The surface covered by this nanobody, on a DUF6792 domain-containing protein from Priestia, consisted of one face of a helix, a neighbouring strand and the short helical stretch that followed the strand. Its hydrophobic side chains lay among glutamates, neutral polar residues and an arginine.

Target sequence: MQNKSLLSDSLRNKLTQLEYKGLKGKEAKITKLFKEEMGEKPPKFEIYTSEEIGVGQASGFDGAAIHFYDKERKINQVYYIFRGTEPKKDFGDVVYDALGIGVGKQNTQIDDAQEMYDVVETNINRQVKGSSLKVERYGDGHSLGGNLISTLALLKKILLT

Starting nanobody (VHH) sequence: QVQLVETGGGLVQPGGSLKLSCAASGSTSSINIMGWYRQAPGKQRELVATMFGRRPIISEDSVKGRFTISRDNAKNTVYLQMNSLKPEDTAVYYCNAIILSSGLREYWGQGTQVTVSS

Computed backbone of the complex, before any changes:
Amino acid sequence: MQNKSLLSDSLRNKLTQLEYKGLKGKEAKITKLFKEEMGEKPPKFEIYTSEEIGVGQASGFDGAAIHFYDKERKINQVYYIFRGTEPKKDFGDVVYDALGIGVGKQNTQIDDAQEMYDVVETNINRQVKGSSLKVERYGDGHSLGGNLISTLALLKKILLT
Amino acid sequence: QVQLVETGGGLVQPGGSLKLSCAASGSTSSINIMGWYRQAPGKQRELVATMFGRRPIISEDSVKGRFTISRDNAKNTVYLQMNSLKPEDTAVYYCNAIILSSGLREYWGQGTQVTVSS
Repeated sequence: MQNKSLLSDSLRNKLTQLEYKGLKGKEAKITKLFKEEMGEKPPKFEIYTSEEIGVGQASGFDGAAIHFYDKERKINQVYYIFRGTEPKKDFGDVVYDALGIGVGKQNTQIDDAQEMYDVVETNINRQVKGSSLKVERYGDGHSLGGNLISTLALLKKILLT
Repeated sequence: QVQLVETGGGLVQPGGSLKLSCAASGSTSSINIMGWYRQAPGKQRELVATMFGRRPIISEDSVKGRFTISRDNAKNTVYLQMNSLKPEDTAVYYCNAIILSSGLREYWGQGTQVTVSS
């Protein structure tokens, strides 16, 4: 019975709008919004941001994940909230060294989204190791972020709404 | 490649303190997660603390309030400050790092012994 989201559509929309200004350090605000919308305290949760791990600066990608984990309430849900903007420079271009030899490519926004997802998933799985609750995953986007969420879902074969 | 070196282990009396260091060297430009595990004799290795980018997370409830993880931004080094040590904290402590490049790469240090005994 883990296929019902903890967060209402209204609350998800409010959190997506809050991500426009960044979710780092917004635990009290999220708690307040949850209480106002749901009438109760949220489960324990952690916020992970792309800024904290240095992902997205060049591409214009910005992302957050909110992980709710409560064994007694049988909750193990992560909400990815992505925002993409117009690139500030060409991304995905080949990077050349001083000899003119290609040494790599600059990340695209979808490359950064995948990196964010992989790092957060690795961290979450380590934090909940030994739990019988499967992680349920949800995704929302602001601006170009909706396209990033949809593309990530296809690439990783995950359900996001 | 990345190499992780732990220092700071040793013998300490109950109630004492130790500070472990884990220095990362090599191709370290993209270390995303660093952390500390410990393994007591006859027990499974357990996650103690994580540095998610620059944000500390204490993973083991029994050390919350006594252990702190921190990072030196200039030196790819993480620290585990261990206060109010108890005999049950006796273990080999391992540093761990995860680097995202063209896939996740996980690295482990050799471990440092912490012994809490009177």

All structures and outcomes here were predicted by a structural model, and none was verified by measurement. Residues are numbered sequentially along each chain, without an antibody numbering scheme.

At the start, the binder's CDR2 lay against target residues Glu46 to Ile53 and reached across to the helix spanning Glu115 to Gln127. CDR1, CDR3 and the framework residues Tyr37 and Leu47 also met that helix. Each mutant was made from the best design so far and compared with it.

## Mutant 1: p.Arg54Gly

Binder Arg54, in CDR2, made a backbone-to-backbone hydrogen bond with target Glu52. When p.Arg54Gly was assessed, the binder was predicted to outperform the starting design, and the change was kept.

Gly54 only grazed Glu52, while binder Leu104 gained contact with target Val119. The contacts did not clearly explain the gain, although the long arginine side chain may have been awkward to accommodate.

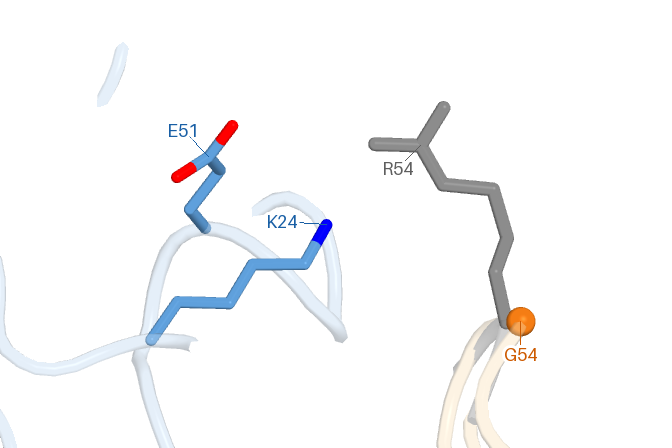
The p.Arg54Gly site, with the old side chain in gray, the new residue in orange, and target Lys24 and Glu51 in blue. Throughout, dashed lines are the polar contacts of just the one model drawn; the text follows the consensus of the predictions, so the two can differ.

## Mutant 2: p.Leu104Phe

In CDR3, Leu104 rested against target Asp118 and Val119. With p.Leu104Phe in place, the binder was predicted to bind far worse, and leucine stayed.

Phe104 made only marginal contact with target Thr122, and binder Leu100 came away from target Glu115. The rigid aromatic ring was probably too bulky to settle against the helix.

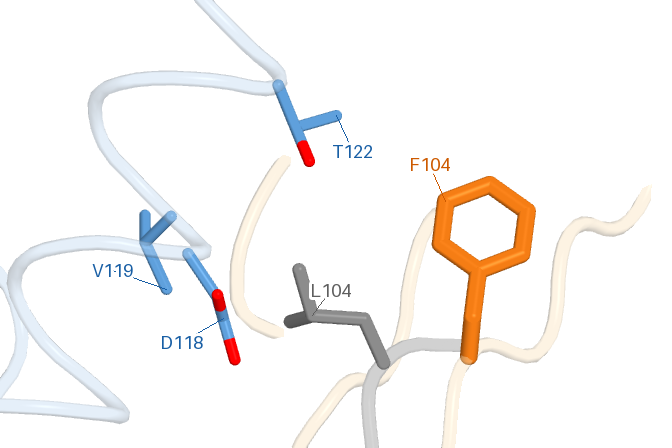
The p.Leu104Phe change beside target Asp118, Val119 and Thr122.

## Mutant 3: p.Ile33Gln

Ile33, in CDR1, sat against target Val119 and Asn123. The computed effect of p.Ile33Gln on binding was strongly detrimental, so the change was dropped.

Gln33 hydrogen-bonded to Asn123 but gave up the packing. Binder Glu106 gained a salt bridge to target Arg126, while binder Leu47 and Thr50 lost target Gln127, and binder Phe52 lost Asn123. New polar contacts apparently could not replace a close hydrophobic fit.

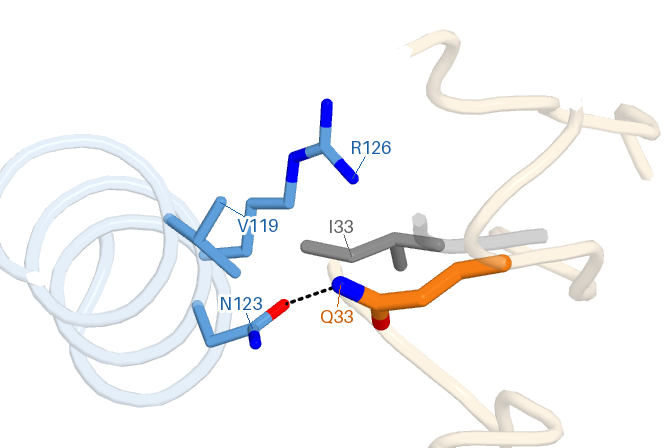
The p.Ile33Gln change with target Val119, Asn123 and Arg126.

## Mutant 4: p.Arg55Lys

Arg55, in CDR2, formed salt bridges with target Glu46 and Glu52 and a hydrogen bond to the backbone of target Ile47. On assessment, p.Arg55Lys outperformed the best design so far in predicted binding, and it was carried forward with p.Arg54Gly.

Lys55 kept the Glu46 and Ile47 interactions, formed a salt bridge with target Glu27, and lay against target Tyr48 and Glu52. Nearby, binder Gly54 made the backbone bond to Glu52 and Phe52 reached target Val120, although binder Asn32 lost its bond to target Ile53. Lysine's compact charged tip may have suited this acidic cluster better than arginine's broad one.

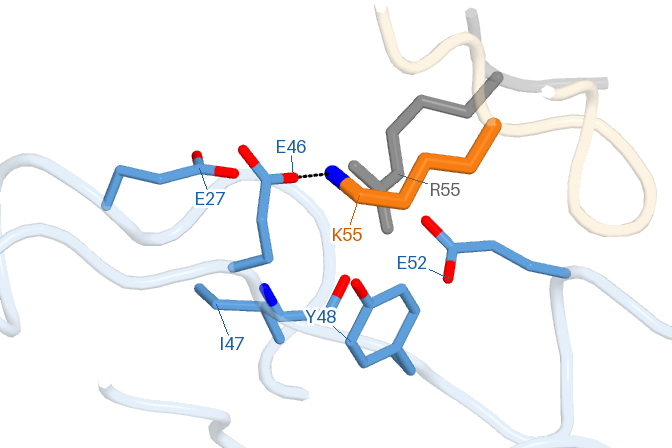
The p.Arg55Lys change among target Glu27, Glu46, Ile47, Tyr48 and Glu52.

## Mutant 5: p.Leu104Ile

Binder Leu104 now leaned on target Thr122. With p.Leu104Ile in place, the binder was expected to bind about equally well, and the change was not adopted.

Ile104 hardly reached Thr122. Binder Asp61 gained a salt bridge to target Lys44, and binder Leu100 lost target Glu115. That same loss had accompanied phenylalanine, so it was unlikely to explain the earlier penalty alone.

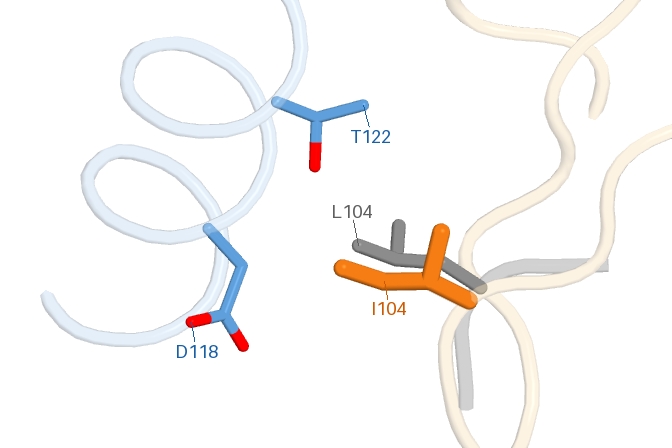
The p.Leu104Ile change beside target Asp118 and Thr122.

## Mutant 6: p.Phe52Ile

Phe52, in CDR2, nestled among target Tyr48, Glu52, Ile53, Val119, Val120 and Asn123. The predicted effect of p.Phe52Ile on binding was neutral, and phenylalanine was retained.

Ile52 still touched Tyr48, Ile53 and Asn123. Among other shifts, binder Asn32 gained a hydrogen bond to target Glu115, while binder Thr50 lost its bond to target Gln127. A smaller hydrophobic residue seemed sufficient, perhaps helped by rearrangement around it.

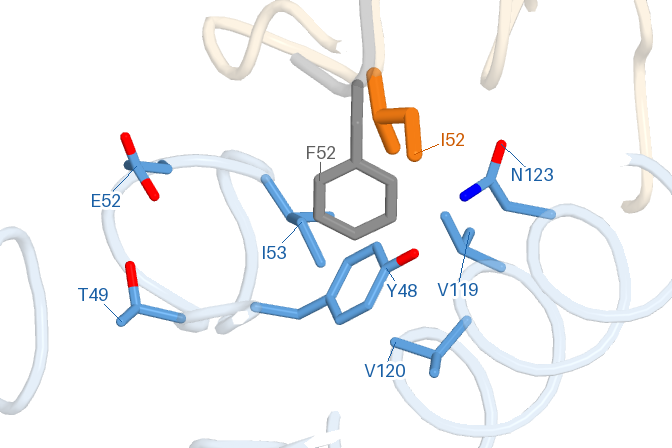
The p.Phe52Ile change with target residues including Tyr48, Ile53, Val119 and Asn123.

## Mutant 7: p.Leu104Pro

The p.Leu104Pro change replaced the CDR3 leucine that touched target Thr122. In the prediction, this mutant performed like the best design so far and was set aside.

Pro104 had no lasting contact with the target, and binder Leu100 again left target Glu115. This suggested that leucine's own packing at position 104 contributed little.

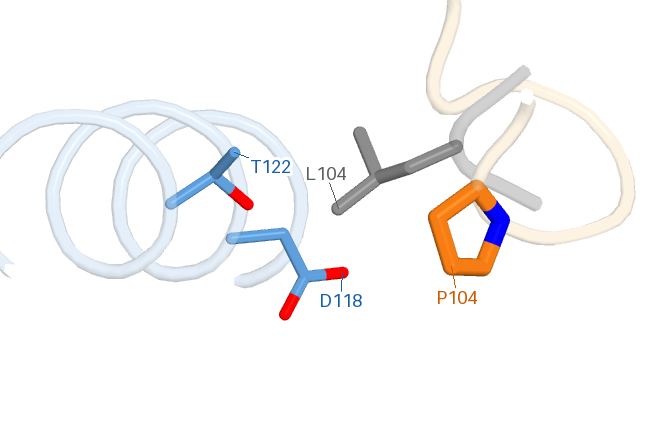
The p.Leu104Pro change with target Asp118 and Thr122.

## Mutant 8: p.Ile57Thr

Ile57, in CDR2, lay against target Tyr48. With p.Ile57Thr in place, modelled binding was worse, and isoleucine stayed.

Thr57 left Tyr48 and only brushed target Gln127, and the backbone bond between binder Gly54 and target Glu52 disappeared. Threonine is branched like isoleucine but carries a hydroxyl, so reduced hydrophobicity was a likely cause.

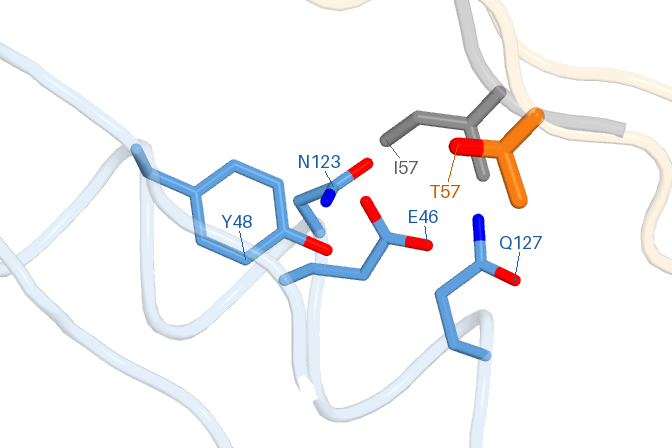
The p.Ile57Thr change with target Glu46, Tyr48, Asn123 and Gln127.

## Mutant 9: p.Asn96His

Asn96, in CDR3, hydrogen-bonded to target Arg126. The effect of p.Asn96His on predicted binding was severely detrimental, and the change was discarded.

His96 lost the bond and scarcely met Arg126. Binder Lys55, Leu100 and Leu104 also lost packing, although salt bridges appeared elsewhere. The larger ring probably could not present a hydrogen-bond acceptor where asparagine had.

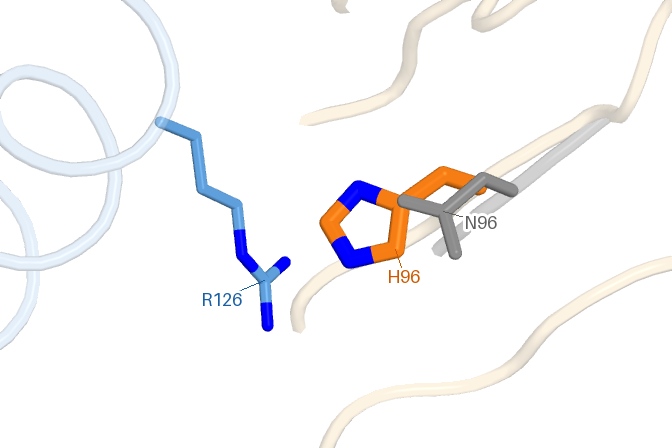
The p.Asn96His change beside target Arg126.

## Mutant 10: p.Gly54Asn

Binder Gly54 was hydrogen-bonded to target Glu52, backbone to backbone. When p.Gly54Asn was assessed, predicted binding roughly matched the best design so far, so glycine remained.

Asn54 preserved the bond and added packing against Glu52, while binder Leu104 lost target Thr122. The earlier gain here therefore seemed to owe more to removing arginine than to any special property of glycine.

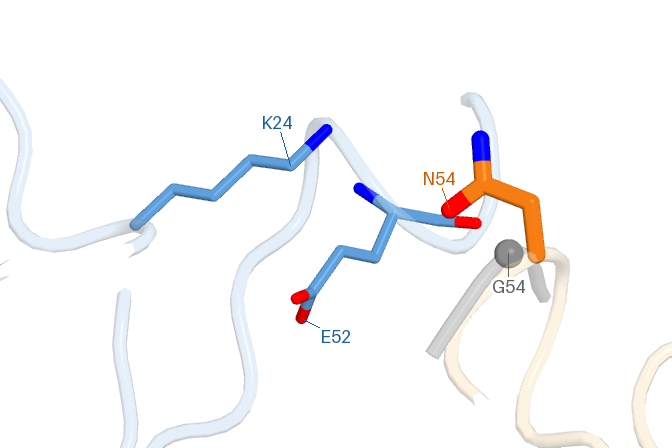
The p.Gly54Asn change with target Lys24 and Glu52.

## Mutant 11: p.Ile33Pro

Binder Ile33 by now covered target Val119, Thr122 and Asn123. With p.Ile33Pro in place, the binder was expected to bind much worse, and the change was rejected.

The binder could not be placed reliably on the target, leaving no contacts to interpret. Proline restricts the backbone and lacks an amide hydrogen, so it may have distorted CDR1 as well as removing isoleucine's packing.

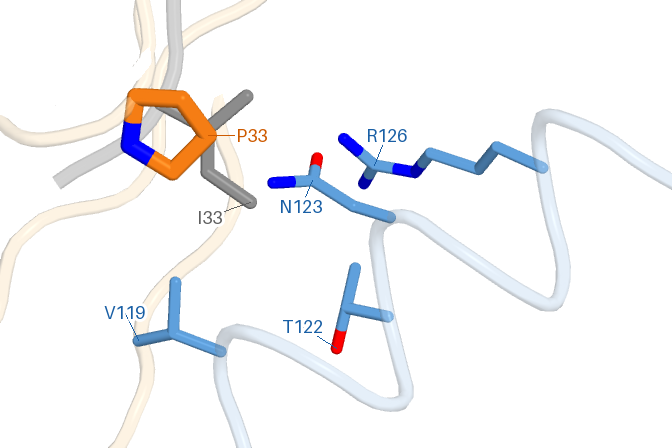
The p.Ile33Pro change with target Val119, Thr122, Asn123 and Arg126.

## Mutant 12: p.Ser59Asp

Ser59, in CDR2, hydrogen-bonded to target Gln127. The modelled effect of p.Ser59Asp on binding was neutral, and serine was kept.

Asp59 also bonded to Gln127, whose amide can donate to either side chain. Binder Thr50 and Asn96 lost their hydrogen bonds to the target, a cost perhaps offset by a salt bridge from binder Asp61 to target Lys44.

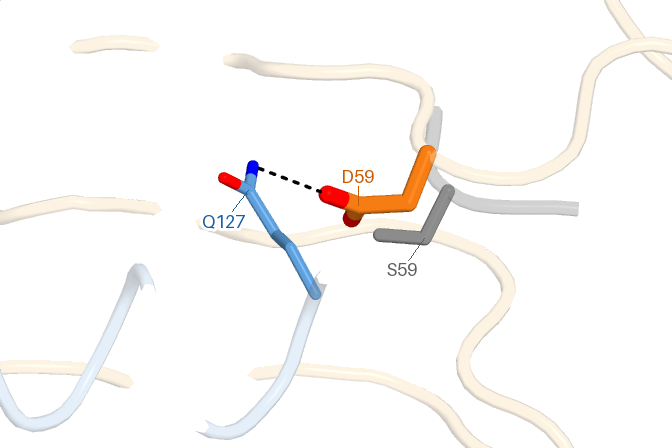
The p.Ser59Asp change beside target Gln127.

## Mutant 13: p.Leu100Arg

Leu100, in CDR3, rested on target Glu115 and Val119. On assessment, p.Leu100Arg was predicted to perform like the best design so far and was not carried forward.

Arg100 stayed against Glu115 and formed a salt bridge with it, but lost Val119, which binder Leu104 picked up. The charge pair may have done little more than repay the cost of shedding water.

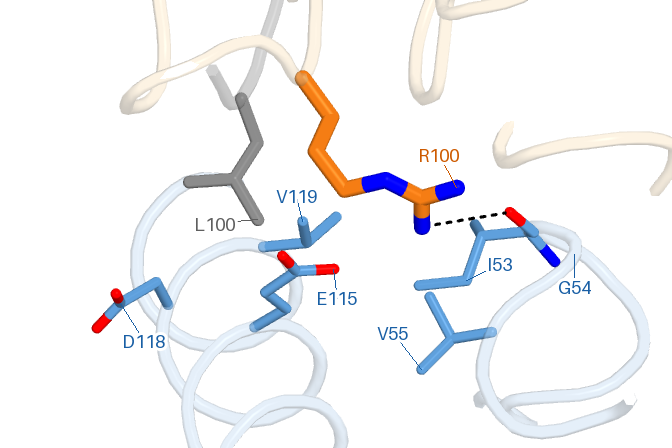
The p.Leu100Arg change with target residues including Glu115, Asp118 and Val119.

## Mutant 14: p.Asn32Trp

Asn32, in CDR1, touched target Val119. With p.Asn32Trp in place, computed binding was about the same, and asparagine stayed.

Trp32 spanned target Glu115 and Val119, while binder Leu104 lost target Thr122. There appeared to be room for a large ring here, but no net reward for it.

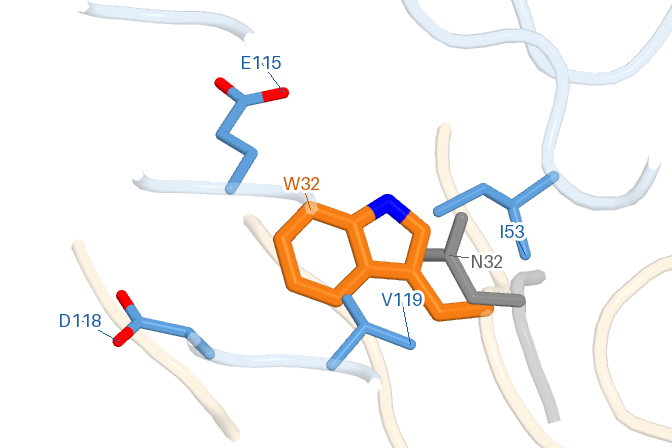
The p.Asn32Trp change with target Ile53, Glu115, Asp118 and Val119.

## Mutant 15: p.Ile98Val

Ile98, in CDR3, lay against target Thr122 and Arg126. The predicted effect of p.Ile98Val on binding was neutral, and the change was not retained.

Val98 kept Thr122 but no longer reached Arg126, and binder Leu104 slipped off Thr122. Isoleucine's extra carbon seemed dispensable, possibly because the framework still packed against Arg126.

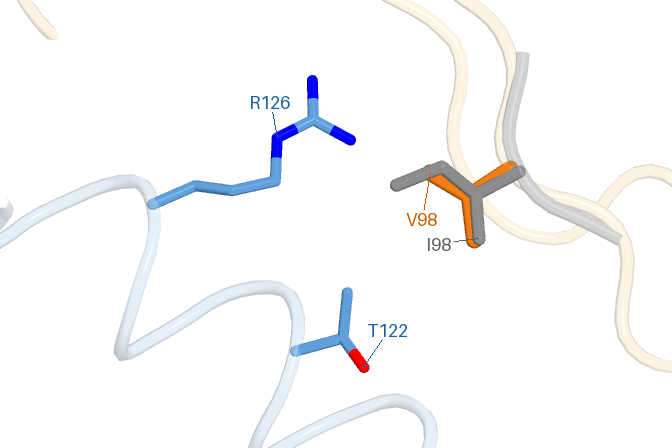
The p.Ile98Val change beside target Thr122 and Arg126.

## Mutant 16: p.Ile57Val

The p.Ile57Val change shortened the CDR2 side chain that met target Tyr48. The mutant was predicted to perform on a par with the best design so far, which remained in place.

Val57 exchanged Tyr48 for target Glu46. Valine and threonine are similar in shape and both lost Tyr48, so threonine's penalty more likely came from polarity than from size.

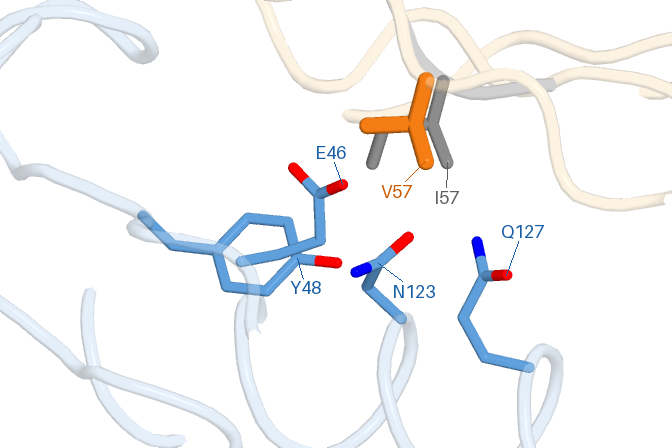
The p.Ile57Val change with target Glu46, Tyr48, Asn123 and Gln127.

## Mutant 17: p.Ile33Glu

Binder Ile33 provided nonpolar contact with target Val119, Thr122 and Asn123. With p.Ile33Glu in place, predicted binding was far worse, and isoleucine was kept.

Glu33 touched and hydrogen-bonded to Asn123 and formed a salt bridge with target Arg126, but left Val119 and Thr122. Binder Thr50, Phe52 and Lys55 also lost contacts. As with glutamine, polar bonds seemed a poor trade for hydrophobic packing.

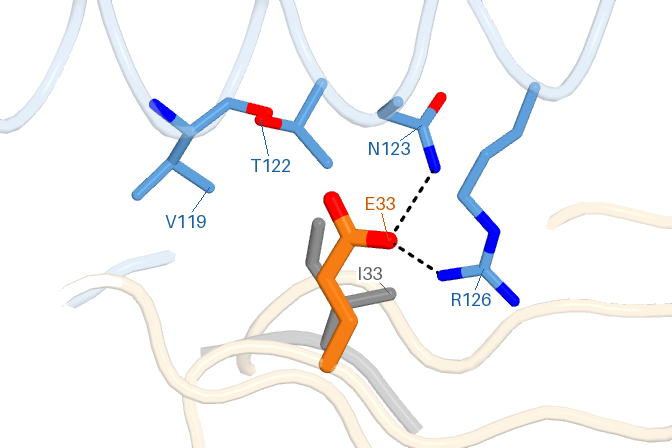
The p.Ile33Glu change with target Val119, Thr122, Asn123 and Arg126.

## Mutant 18: p.Leu100Lys

Binder Leu100 contacted target Glu115 and Val119. The computed effect of p.Leu100Lys on binding was neutral, and leucine remained.

Lys100 lay along Glu115 without a salt bridge, binder Leu104 took up Val119, and binder Lys55 lost target Tyr48. Like arginine, lysine has a long aliphatic stem that may have partly stood in for leucine.

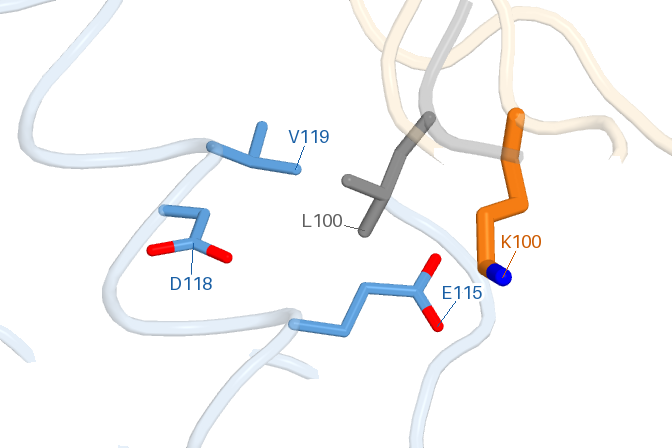
The p.Leu100Lys change with target Glu115, Asp118 and Val119.

## The best design

The best design overall carried p.Arg54Gly/p.Arg55Lys. It was predicted to bind far better than the starting nanobody, and its interface was modelled with confidence.

Final sequence: QVQLVETGGGLVQPGGSLKLSCAASGSTSSINIMGWYRQAPGKQRELVATMFGGKPIISEDSVKGRFTISRDNAKNTVYLQMNSLKPEDTAVYYCNAIILSSGLREYWGQGTQVTVSS

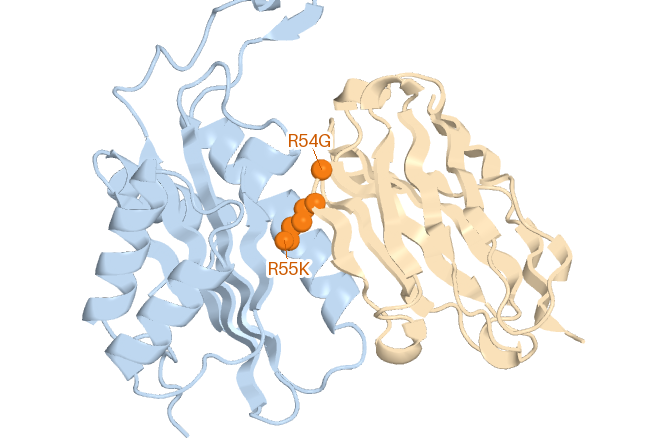
The final complex, with the target in pale blue, the binder in pale orange, and the p.Arg54Gly/p.Arg55Lys changes as orange spheres.

## What this target wants from a binder

Along the target helix, the predictions favored hydrophobic isoleucine at binder position 33, against Val119, Thr122 and Asn123, and a compact hydrogen-bonding asparagine at 96, facing Arg126. Binder Tyr37, Leu47 and Thr50 also met this helix but were never varied.

In CDR2, the predictions favored lysine at 55, between target Glu27 and Glu46, and glycine or asparagine at 54, with its backbone bonded to target Glu52. Nonpolar side chains served at 52 (phenylalanine or isoleucine) and 57 (isoleucine or valine). Binder positions 32, 59, 98 and 100 tolerated the changes tried without gaining from them.

In the binder, the predictions argued against polar residues or proline at 33, histidine at 96, phenylalanine at 104, threonine at 57, and arginine at 54 or 55. They favored preserving the hydrophobic fit at position 33 even over new hydrogen bonds and salt bridges.